Q: What chemical problem does this site on the IrrE N-terminal-like domain-containing protein from Butyrivibrio hungatei pose for a nanobody?

A: It mixes greasy phenylalanine and methionine side chains with polar and acidic ones, across loops and helices. A binder has to cover the former without stranding the latter away from water. Every structure here, and every gain, loss or tie, is calculated rather than measured.

Q: The target is: MRDFKVNICGVPHEVVFKDDSFTACETHFGEIKYKECKITLSTGMPPEMEKQTLIHEMVHGFFTHLGYNNLAGDEVLVQSLAQAMAQSFEVKKEL

The starting nanobody, numbered sequentially rather than by an antibody scheme, is: QVQLQESGGGLVQAGGSLRLSCAASGNTDGLEAMGWYRQAPGKEREFVAGIAFGRIKYADSVKGRFTISRDNAKNTVYLQMNSLKPEDTAVYYCAAWDFLTWLWYWGQGTQVTVSS

In silico complex, binder last:
Amino acid sequence: MRDFKVNICGVPHEVVFKDDSFTACETHFGEIKYKECKITLSTGMPPEMEKQTLIHEMVHGFFTHLGYNNLAGDEVLVQSLAQAMAQSFEVKKEL
Amino acid sequence: QVQLQESGGGLVQAGGSLRLSCAASGNTDGLEAMGWYRQAPGKEREFVAGIAFGRIKYADSVKGRFTISRDNAKNTVYLQMNSLKPEDTAVYYCAAWDFLTWLWYWGQGTQVTVSS
């Protein structure tokens, strides 16, 4: 229904949606899989939280592709940036 | 930074009821998802019930028997367990996801034992 692509440093990533926010071992709402060039988001999030979660995964991608692996691993920083960016920007979505 | 405290476990006969509580303390502003997991001896931990963004999900094995609810004013989530079966015997863990820190928090667990 809502499949689209986002660019991360020139590399298109497929954004797909799954109903898997609660797993057998933990709660999970978003994930970036670099080898597959894919971002998975859970269904059922309010639009603003969906946007934040998408941007959160994109920021992981930004730091990783730009060579800032220490920053890519800092989840608090990544989520802080995602919250700030979600308030000021729209995600460029491509087909 | 977030601490989860379970209570309400115990020994109960098959067909009986228990109500578990999980109180969250610390910096709870980002706790939008809370739920219950359980682990029986010799088995992997499994999802029981969860609330995220006002939406509720149950494992198939507990639908119709267990009810999850949340009191946002008290930062407390509850699990009402009815029609208990020996198969429900497990340590029950409260879990929460913090969207501000992107961290997963667990309680210490509370034992539920259902005798035949």
């Amino acid at each position: 229904m809502r499949d689209f692509k986002v660019n991360i440093c020139g590399v298109p990533h497929e954004v797909v949606f799954k109903d898997d926010s609660f797993t057998a071992c933990e709660t999970h709402f978003g994930e970036i899989k670099y080898k597959e060039c894919k971002i998975t988001l859970s269904t059922g999030m309010p639009p603003e939280m969906e946007k934040q979660t998408l941007i959160h995964e994109m920021v992981h991608g930004f730091f990783t592709h730009l060579g800032y692996n220490n920053l890519a691993g800092d989840e608090v920083l990544v989520q802080s940036l995602a919250q700030a960016m979600a308030q000021s920007f729209e995600v460029k979505k491509e087909l | 930074q977030v601490q989860l405290q379970e209570s309400g476990g115990g020994l109960v006969q098959a067909g009986g009821s228990l109500r578990l509580s999980c109180a969250a303390s610390g910096n709870t502003d980002g706790l939008e998802a809370m739920g219950w997991y359980r682990q029986a001896p010799g088995k992997e931990r499994e999802f029981v019930a969860g609330i995220a963004f006002g939406r509720i999900k149950y494992a198939d094995s507990v639908k119709g028997r267990f009810t999850i609810s949340r009191d946002n004013a008290k930062n407390t989530v509850y699990l009402q367990m009815n029609s208990l079966k020996p198969e429900d015997t497990a340590v029950y863990y409260c879990a929460a996801w913090d969207f501000l820190t992107w961290l997963w928090y667990w309680g210490q667990g509370t034992q539920v034992t259902v005798s035949s």

Substitutions are always in the binder, and the reference is the best design so far. Does W to T at position 102 loosen the hold on the target?

A: Yes, the predicted hold is reduced. W102, in CDR3, lies against target T53, H56, E75 and Q79 and hydrogen-bonds to H56. Threonine is probably too small to span them, and the variant cannot be placed reliably.

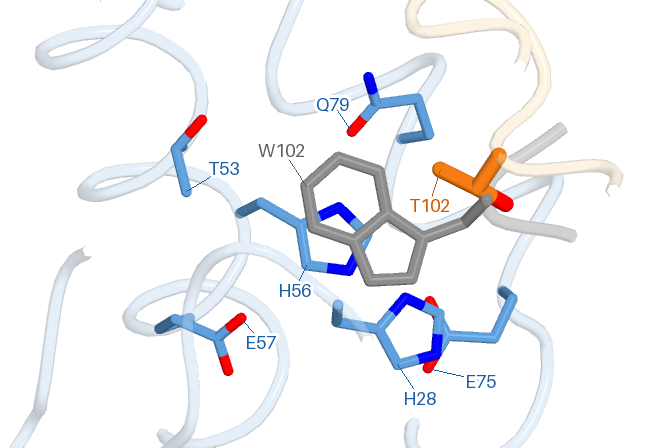
W to T at position 102 near target T53, H56, E75 and Q79, with the old side chain gray, the new orange and the target blue. The close-ups each come from a single predicted structure, whose polar contacts are dashed; some don't hold up in repeat predictions, and the text doesn't count them.

Q: Does W to Y at position 97 weaken binding?

A: Yes, severely, in the prediction. W97, also in CDR3, rests on target F29. Tyrosine's hydroxyl may suit that greasy spot poorly, but no dependable pose emerges to check this.

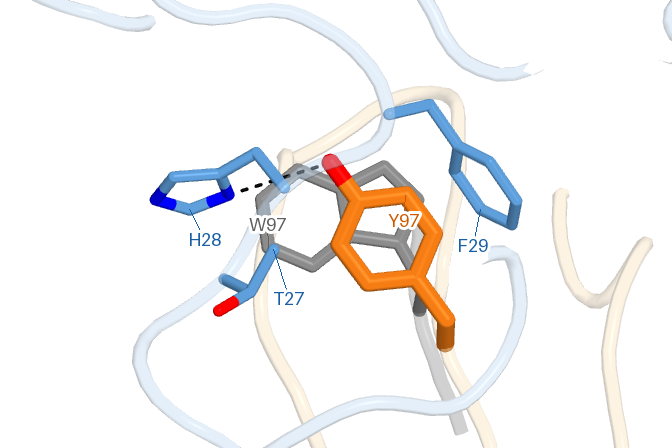
W to Y at position 97, near target H28 and F29.

Q: If I introduce F to L at position 99 and L to I at position 100, does binding go down?

A: Yes, predicted binding drops. F99 covers target F29 and M49, and its backbone hydrogen-bonds to Q79, while L100 only grazes Q79 and Q83. Losing the ring may matter, but the pose is uncertain and neither substitution is isolated.

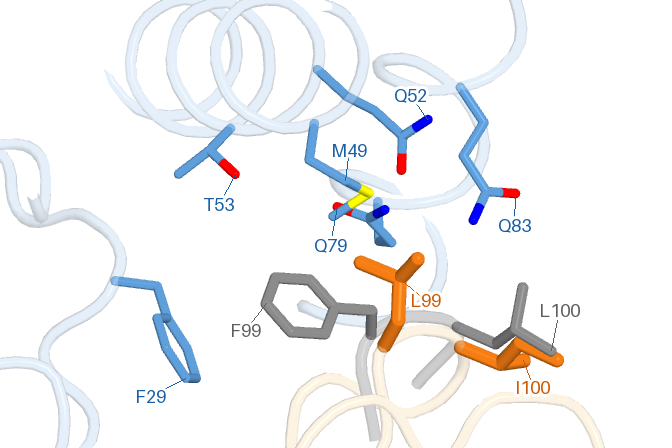
F to L at position 99 and L to I at position 100, near target F29, M49, Q79 and Q83.

Q: With F to I at position 53 and L to M at position 100, does the variant bind more tightly than the reference?

A: No, less tightly, as modelled, and its placement is doubtful. F53, in CDR2, sits on target F29, M45, P46 and M49, a nonpolar patch that branched isoleucine may cover less well. The substitution at peripheral position 100 could contribute too.

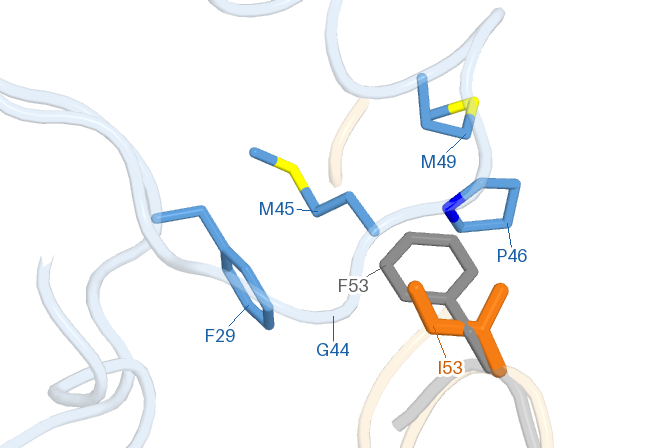
F to I at position 53, overlaid on the reference pose near target M45, P46 and M49.

Q: Do M to L at position 34 and W to I at position 97 reduce the hold?

A: Yes, the computed hold is weaker. Position 34, in CDR1, brushes target F22 either way, and I97 still meets F29. However, binder W102 trades its hydrogen bond to H56 for one to Q79, suggesting that CDR3 settles differently.

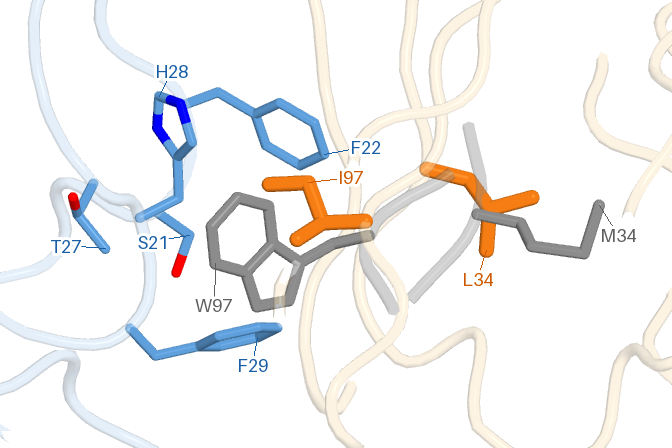
W to I at position 97 and M to L at position 34, near target F22 and F29.

Q: Do K to R at position 57 and W to Y at position 102 weaken binding?

A: Yes, they are predicted to. Where K57 in CDR2 hardly reaches the target, R57 forms a salt bridge with D20. But Y102 keeps only H56 and Q79, losing T53, E75 and the hydrogen bond, which plausibly outweighs that gain.

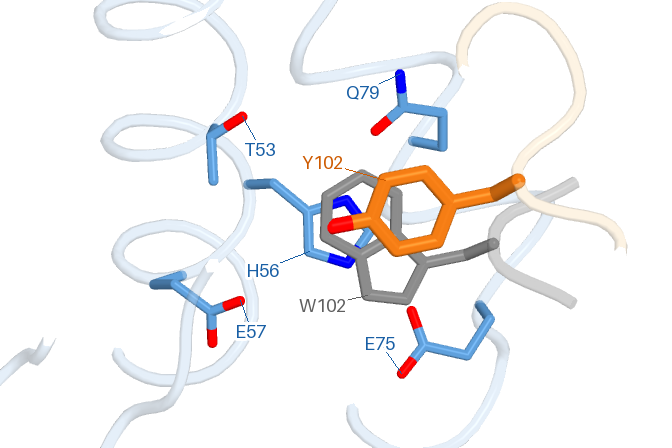
W to Y at position 102, near target T53, H56, E75 and Q79.

Q: If I introduce W to F at position 97 and L to R at position 103, does binding go down?

A: No, predicted binding goes up, and this becomes the reference. F97 keeps target F29 and adds H28, so a compact, nonpolar ring may fit better. Position 103 makes no lasting contact before or after, though an indirect effect remains possible.

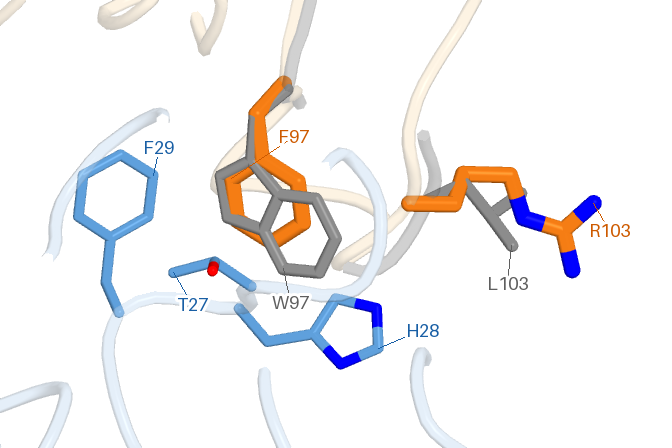
W to F at position 97 and L to R at position 103, near target H28 and F29.

Q: Does A to K at position 52 give tighter binding than the reference?

A: No, looser, in the model. Lysine keeps this CDR2 position's contacts with target F22 and F29, adding a salt bridge to D20 and a hydrogen bond to S42. Yet binder A33 loses F22 and F29, and W104 loses F22, so the long chain may disturb nearby packing.

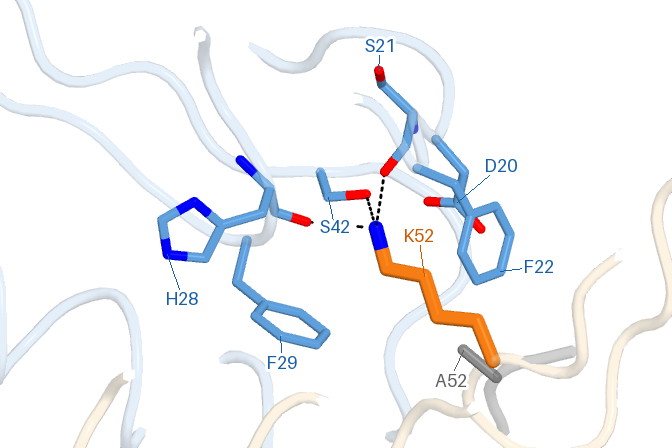
A to K at position 52, near target D20, F22, F29 and S42.

Q: Is the hold reduced by G to A at position 50, F to L at positions 97 and 99, and L to Q at position 100?

A: Yes, the predicted hold falls sharply, with no trustworthy pose. G50 and L100 only skim the target, whereas F97 and F99 both press on its F29. Removing both rings is a likely cause, though not a separable one.

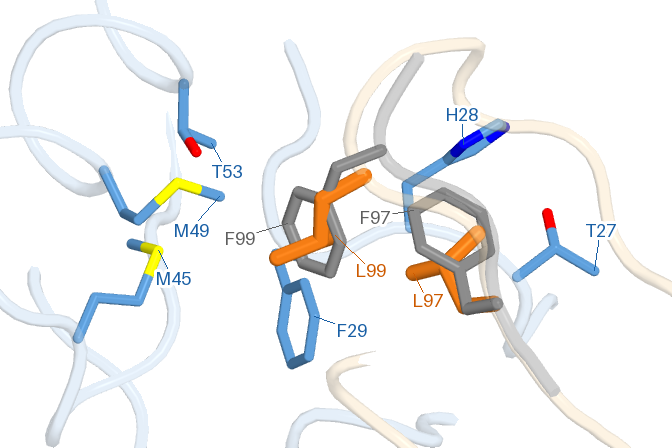
F to L at positions 97 and 99, near target H28, F29 and M49.

Q: Does F to N at position 53 weaken binding?

A: Yes, greatly, by the calculation, and the pose becomes unreliable. F53 covers target M45, P46 and M49, which presumably offer a small polar amide little in return for shedding water.

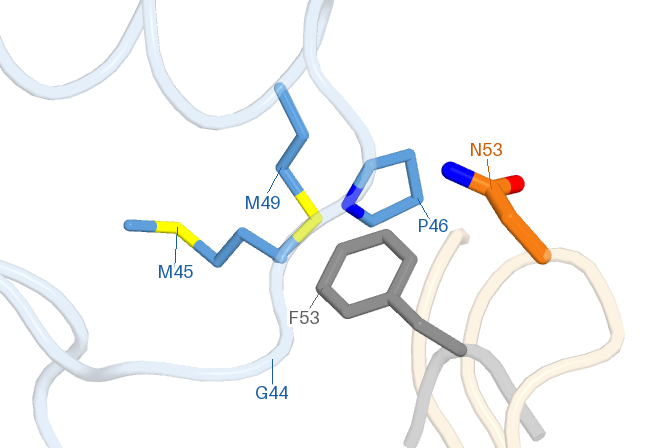
F to N at position 53, near target M45, P46 and M49.

Q: If I introduce E to Y at position 32 and W to L at position 104, does binding go down?

A: No, it is predicted to rise, and both carry forward. Neither residue at 32, in CDR1, has a steady contact here. W104, in CDR3, packs against target F22 and C25 and hydrogen-bonds to the C25 backbone, while L104 merely grazes E26 and T27. These contacts do not explain the gain.

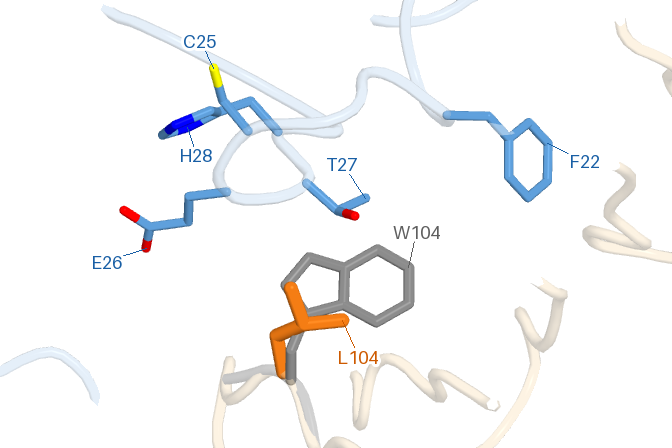
W to L at position 104, near target F22, C25, E26 and T27.

Q: Do F to I at position 53, F to T at position 99, T to M at position 101 and W to L at position 102 tighten binding?

A: No, modelled binding is far weaker, with no convincing placement. T101 only brushes target E75 and V76, but the three rings cover much of the helical face, including M49 and H56. Their combined loss probably leaves too little packing.

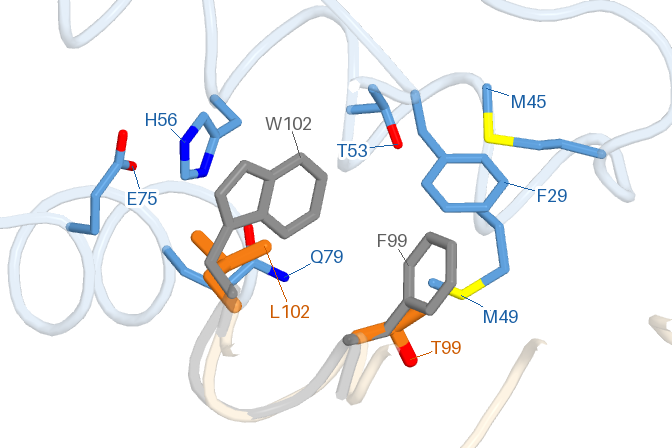
W to L at position 102 and F to T at position 99, overlaid on the reference pose near target F29, M49 and H56.

Q: Does L to N at position 100 reduce the hold?

A: No, the predicted hold becomes firmer, making this the reference. Leucine scarcely meets target Q79 and Q83, whereas asparagine hydrogen-bonds to Q83. An amide seems better matched to this polar edge.

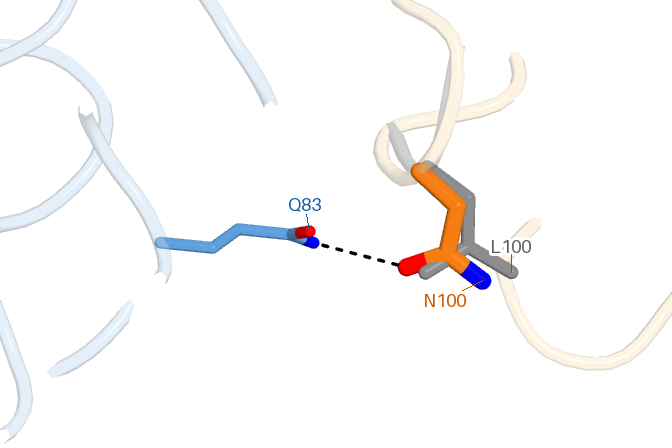
L to N at position 100, near target Q83.

Q: Does F to L at position 53 weaken binding?

A: Yes, in the prediction it does. Leucine keeps target M45 and M49 and reaches F29, but loses P46, while binder A52 and F99 slip off F29. Greasiness alone seems insufficient, perhaps because a flat ring suits the proline.

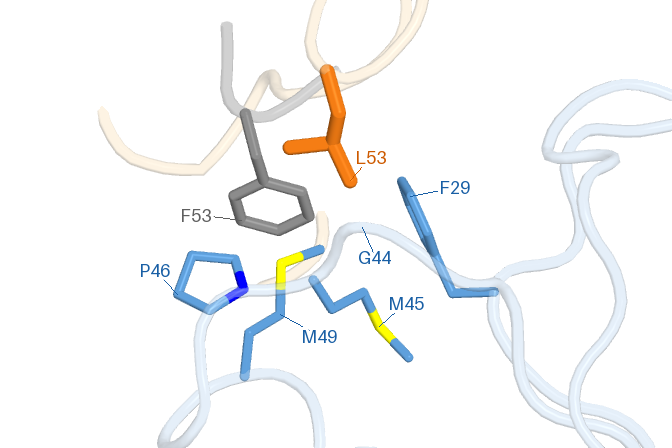
F to L at position 53, near target F29, M45, P46 and M49.

Q: If I introduce Y to W at position 32, F to S at position 99, N to K at position 100 and L to Q at position 104, does binding go down?

A: No, computed binding goes up, and all four are kept. Y32 touches target M49 in the reference, while W32 spans F22, F29, M49 and Q52, possibly taking over the packing on F29 and M49 that S99 gives up. K100 loses the hydrogen bond to Q83, but Q104 keeps T27 and gains one to the C25 backbone. The credit cannot be divided.

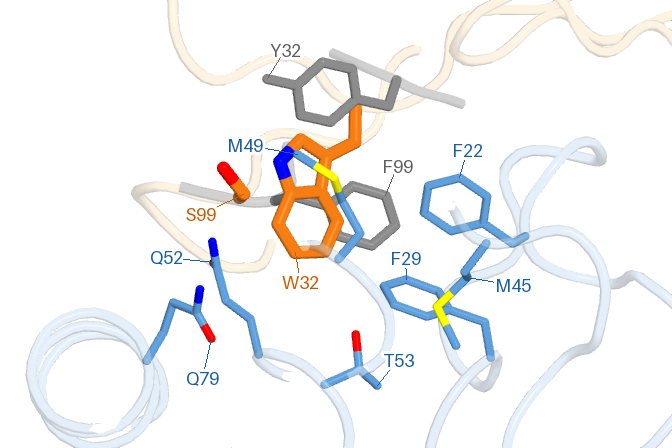
Y to W at position 32 and F to S at position 99, near target F22, F29, M49 and Q52.

Q: With I to V at position 51 and W to S at position 102, is binding tighter than the reference's?

A: No, it is predicted to be much looser, and the pose is unresolved. I51 hardly touches target T23, while W102 now covers F29 as well as its helical partners. Serine's small size is the likelier cause.

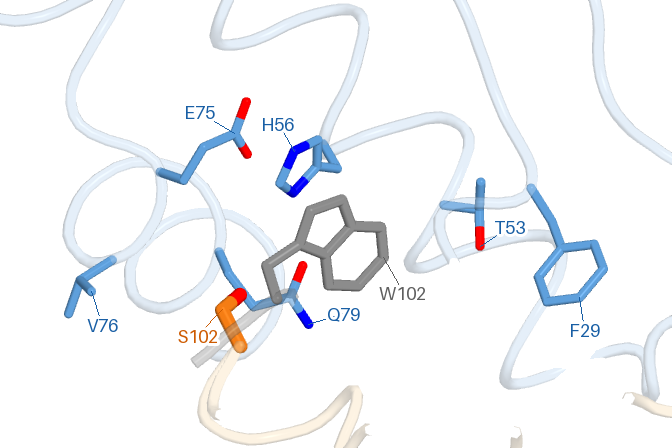
W to S at position 102, near target F29, T53, H56, E75 and Q79.

Q: Do F to R at position 53 and I to T at position 56 reduce the hold?

A: Yes, the modelled hold is greatly reduced, without a credible pose. I56 only skims target T23, but F53 lies on F22, P46 and M49, where a charge is probably unwelcome.

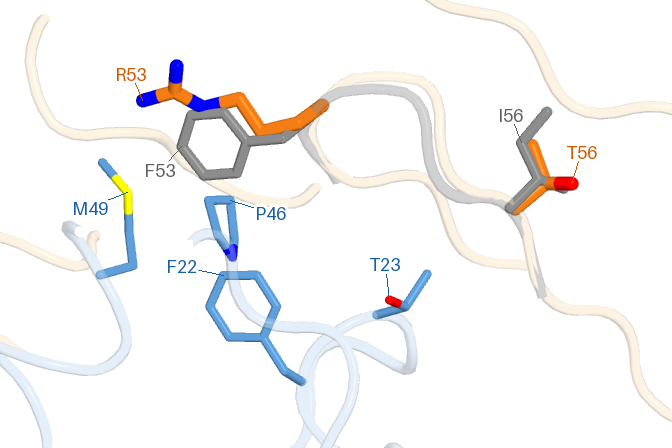
F to R at position 53 and I to T at position 56, overlaid on the reference pose near target F22, T23, P46 and M49.

Q: Does W to Y at position 102, on its own, weaken binding?

A: Yes, predicted binding suffers heavily. Tyrosine retains target H56 and Q79 but loses F29, T53, E75 and the hydrogen bond to H56. Tryptophan's broad double ring and its NH donor both appear useful.

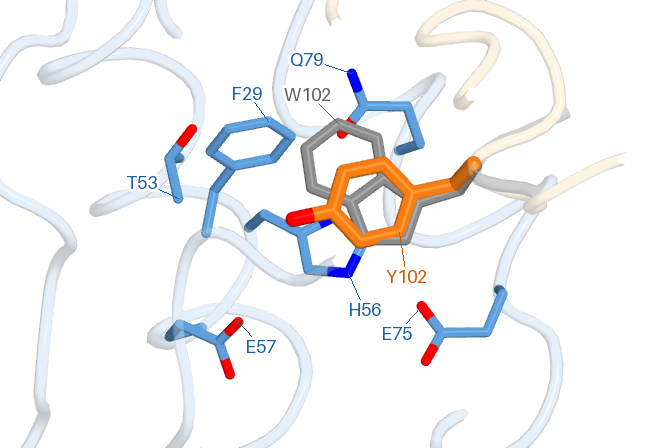
W to Y at position 102, near target F29, T53, H56, E75 and Q79.

Q: If I introduce A to P at position 33 and K to H at position 100, does binding go down?

A: Yes, it drops steeply in the prediction. K100 just grazes target V76, whereas H100 hydrogen-bonds to Q83. But position 33 shifts from C25 to F29, and binder W32 loses Q52. Rigid proline may distort CDR1, though it is not tested alone.

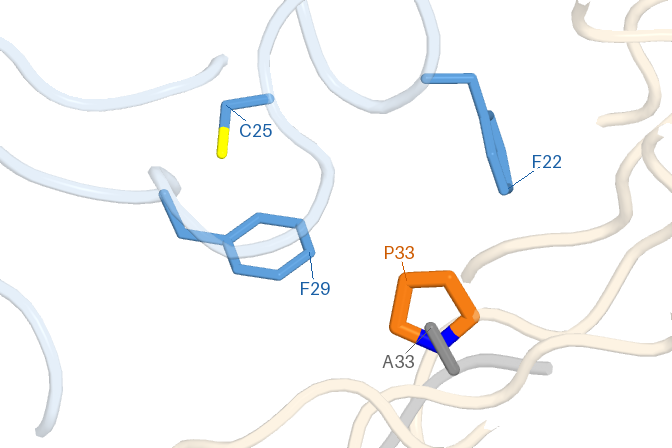
A to P at position 33, near target F22, C25 and F29.

Q: Which design is best overall?

A: The reference carrying W32, F97, S99, K100, R103 and Q104 is predicted to bind far better than the start, with a confidently modelled interface.

Its sequence is: QVQLQESGGGLVQAGGSLRLSCAASGNTDGLWAMGWYRQAPGKEREFVAGIAFGRIKYADSVKGRFTISRDNAKNTVYLQMNSLKPEDTAVYYCAAFDSKTWRQYWGQGTQVTVSS

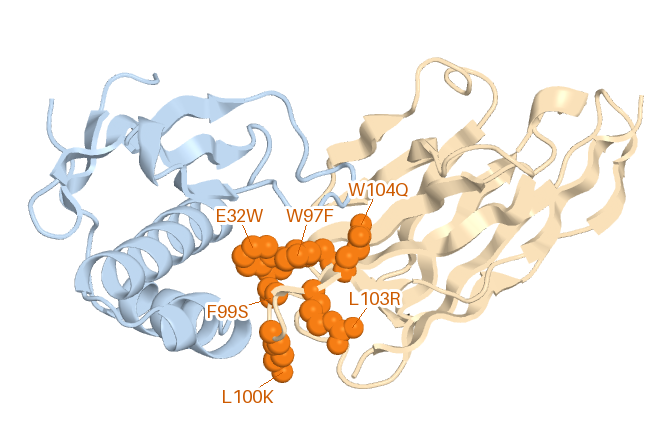
The final complex, with the target pale blue, the binder pale orange and side chains that differ from the start as orange spheres.

Q: What does this target want from a binder?

A: The predictions favor aromatic cover for target F22, F29, P46 and M49, supplied by binder W32, F53 and F97, plus tryptophan at 102 to span the helices and hydrogen-bond to H56. Polar residues suit the margins, where binder R55 pairs with D20, and Y37, K57 and Q104 hydrogen-bond to loop backbone.

They argue against shrinking 102, putting aliphatic or polar residues at 53, tyrosine at 97, lysine at 52 and possibly proline at 33. Losing the ring at 99 is tolerated only in a design that also has W32. An added salt bridge or hydrogen bond does not appear to repay disturbed packing.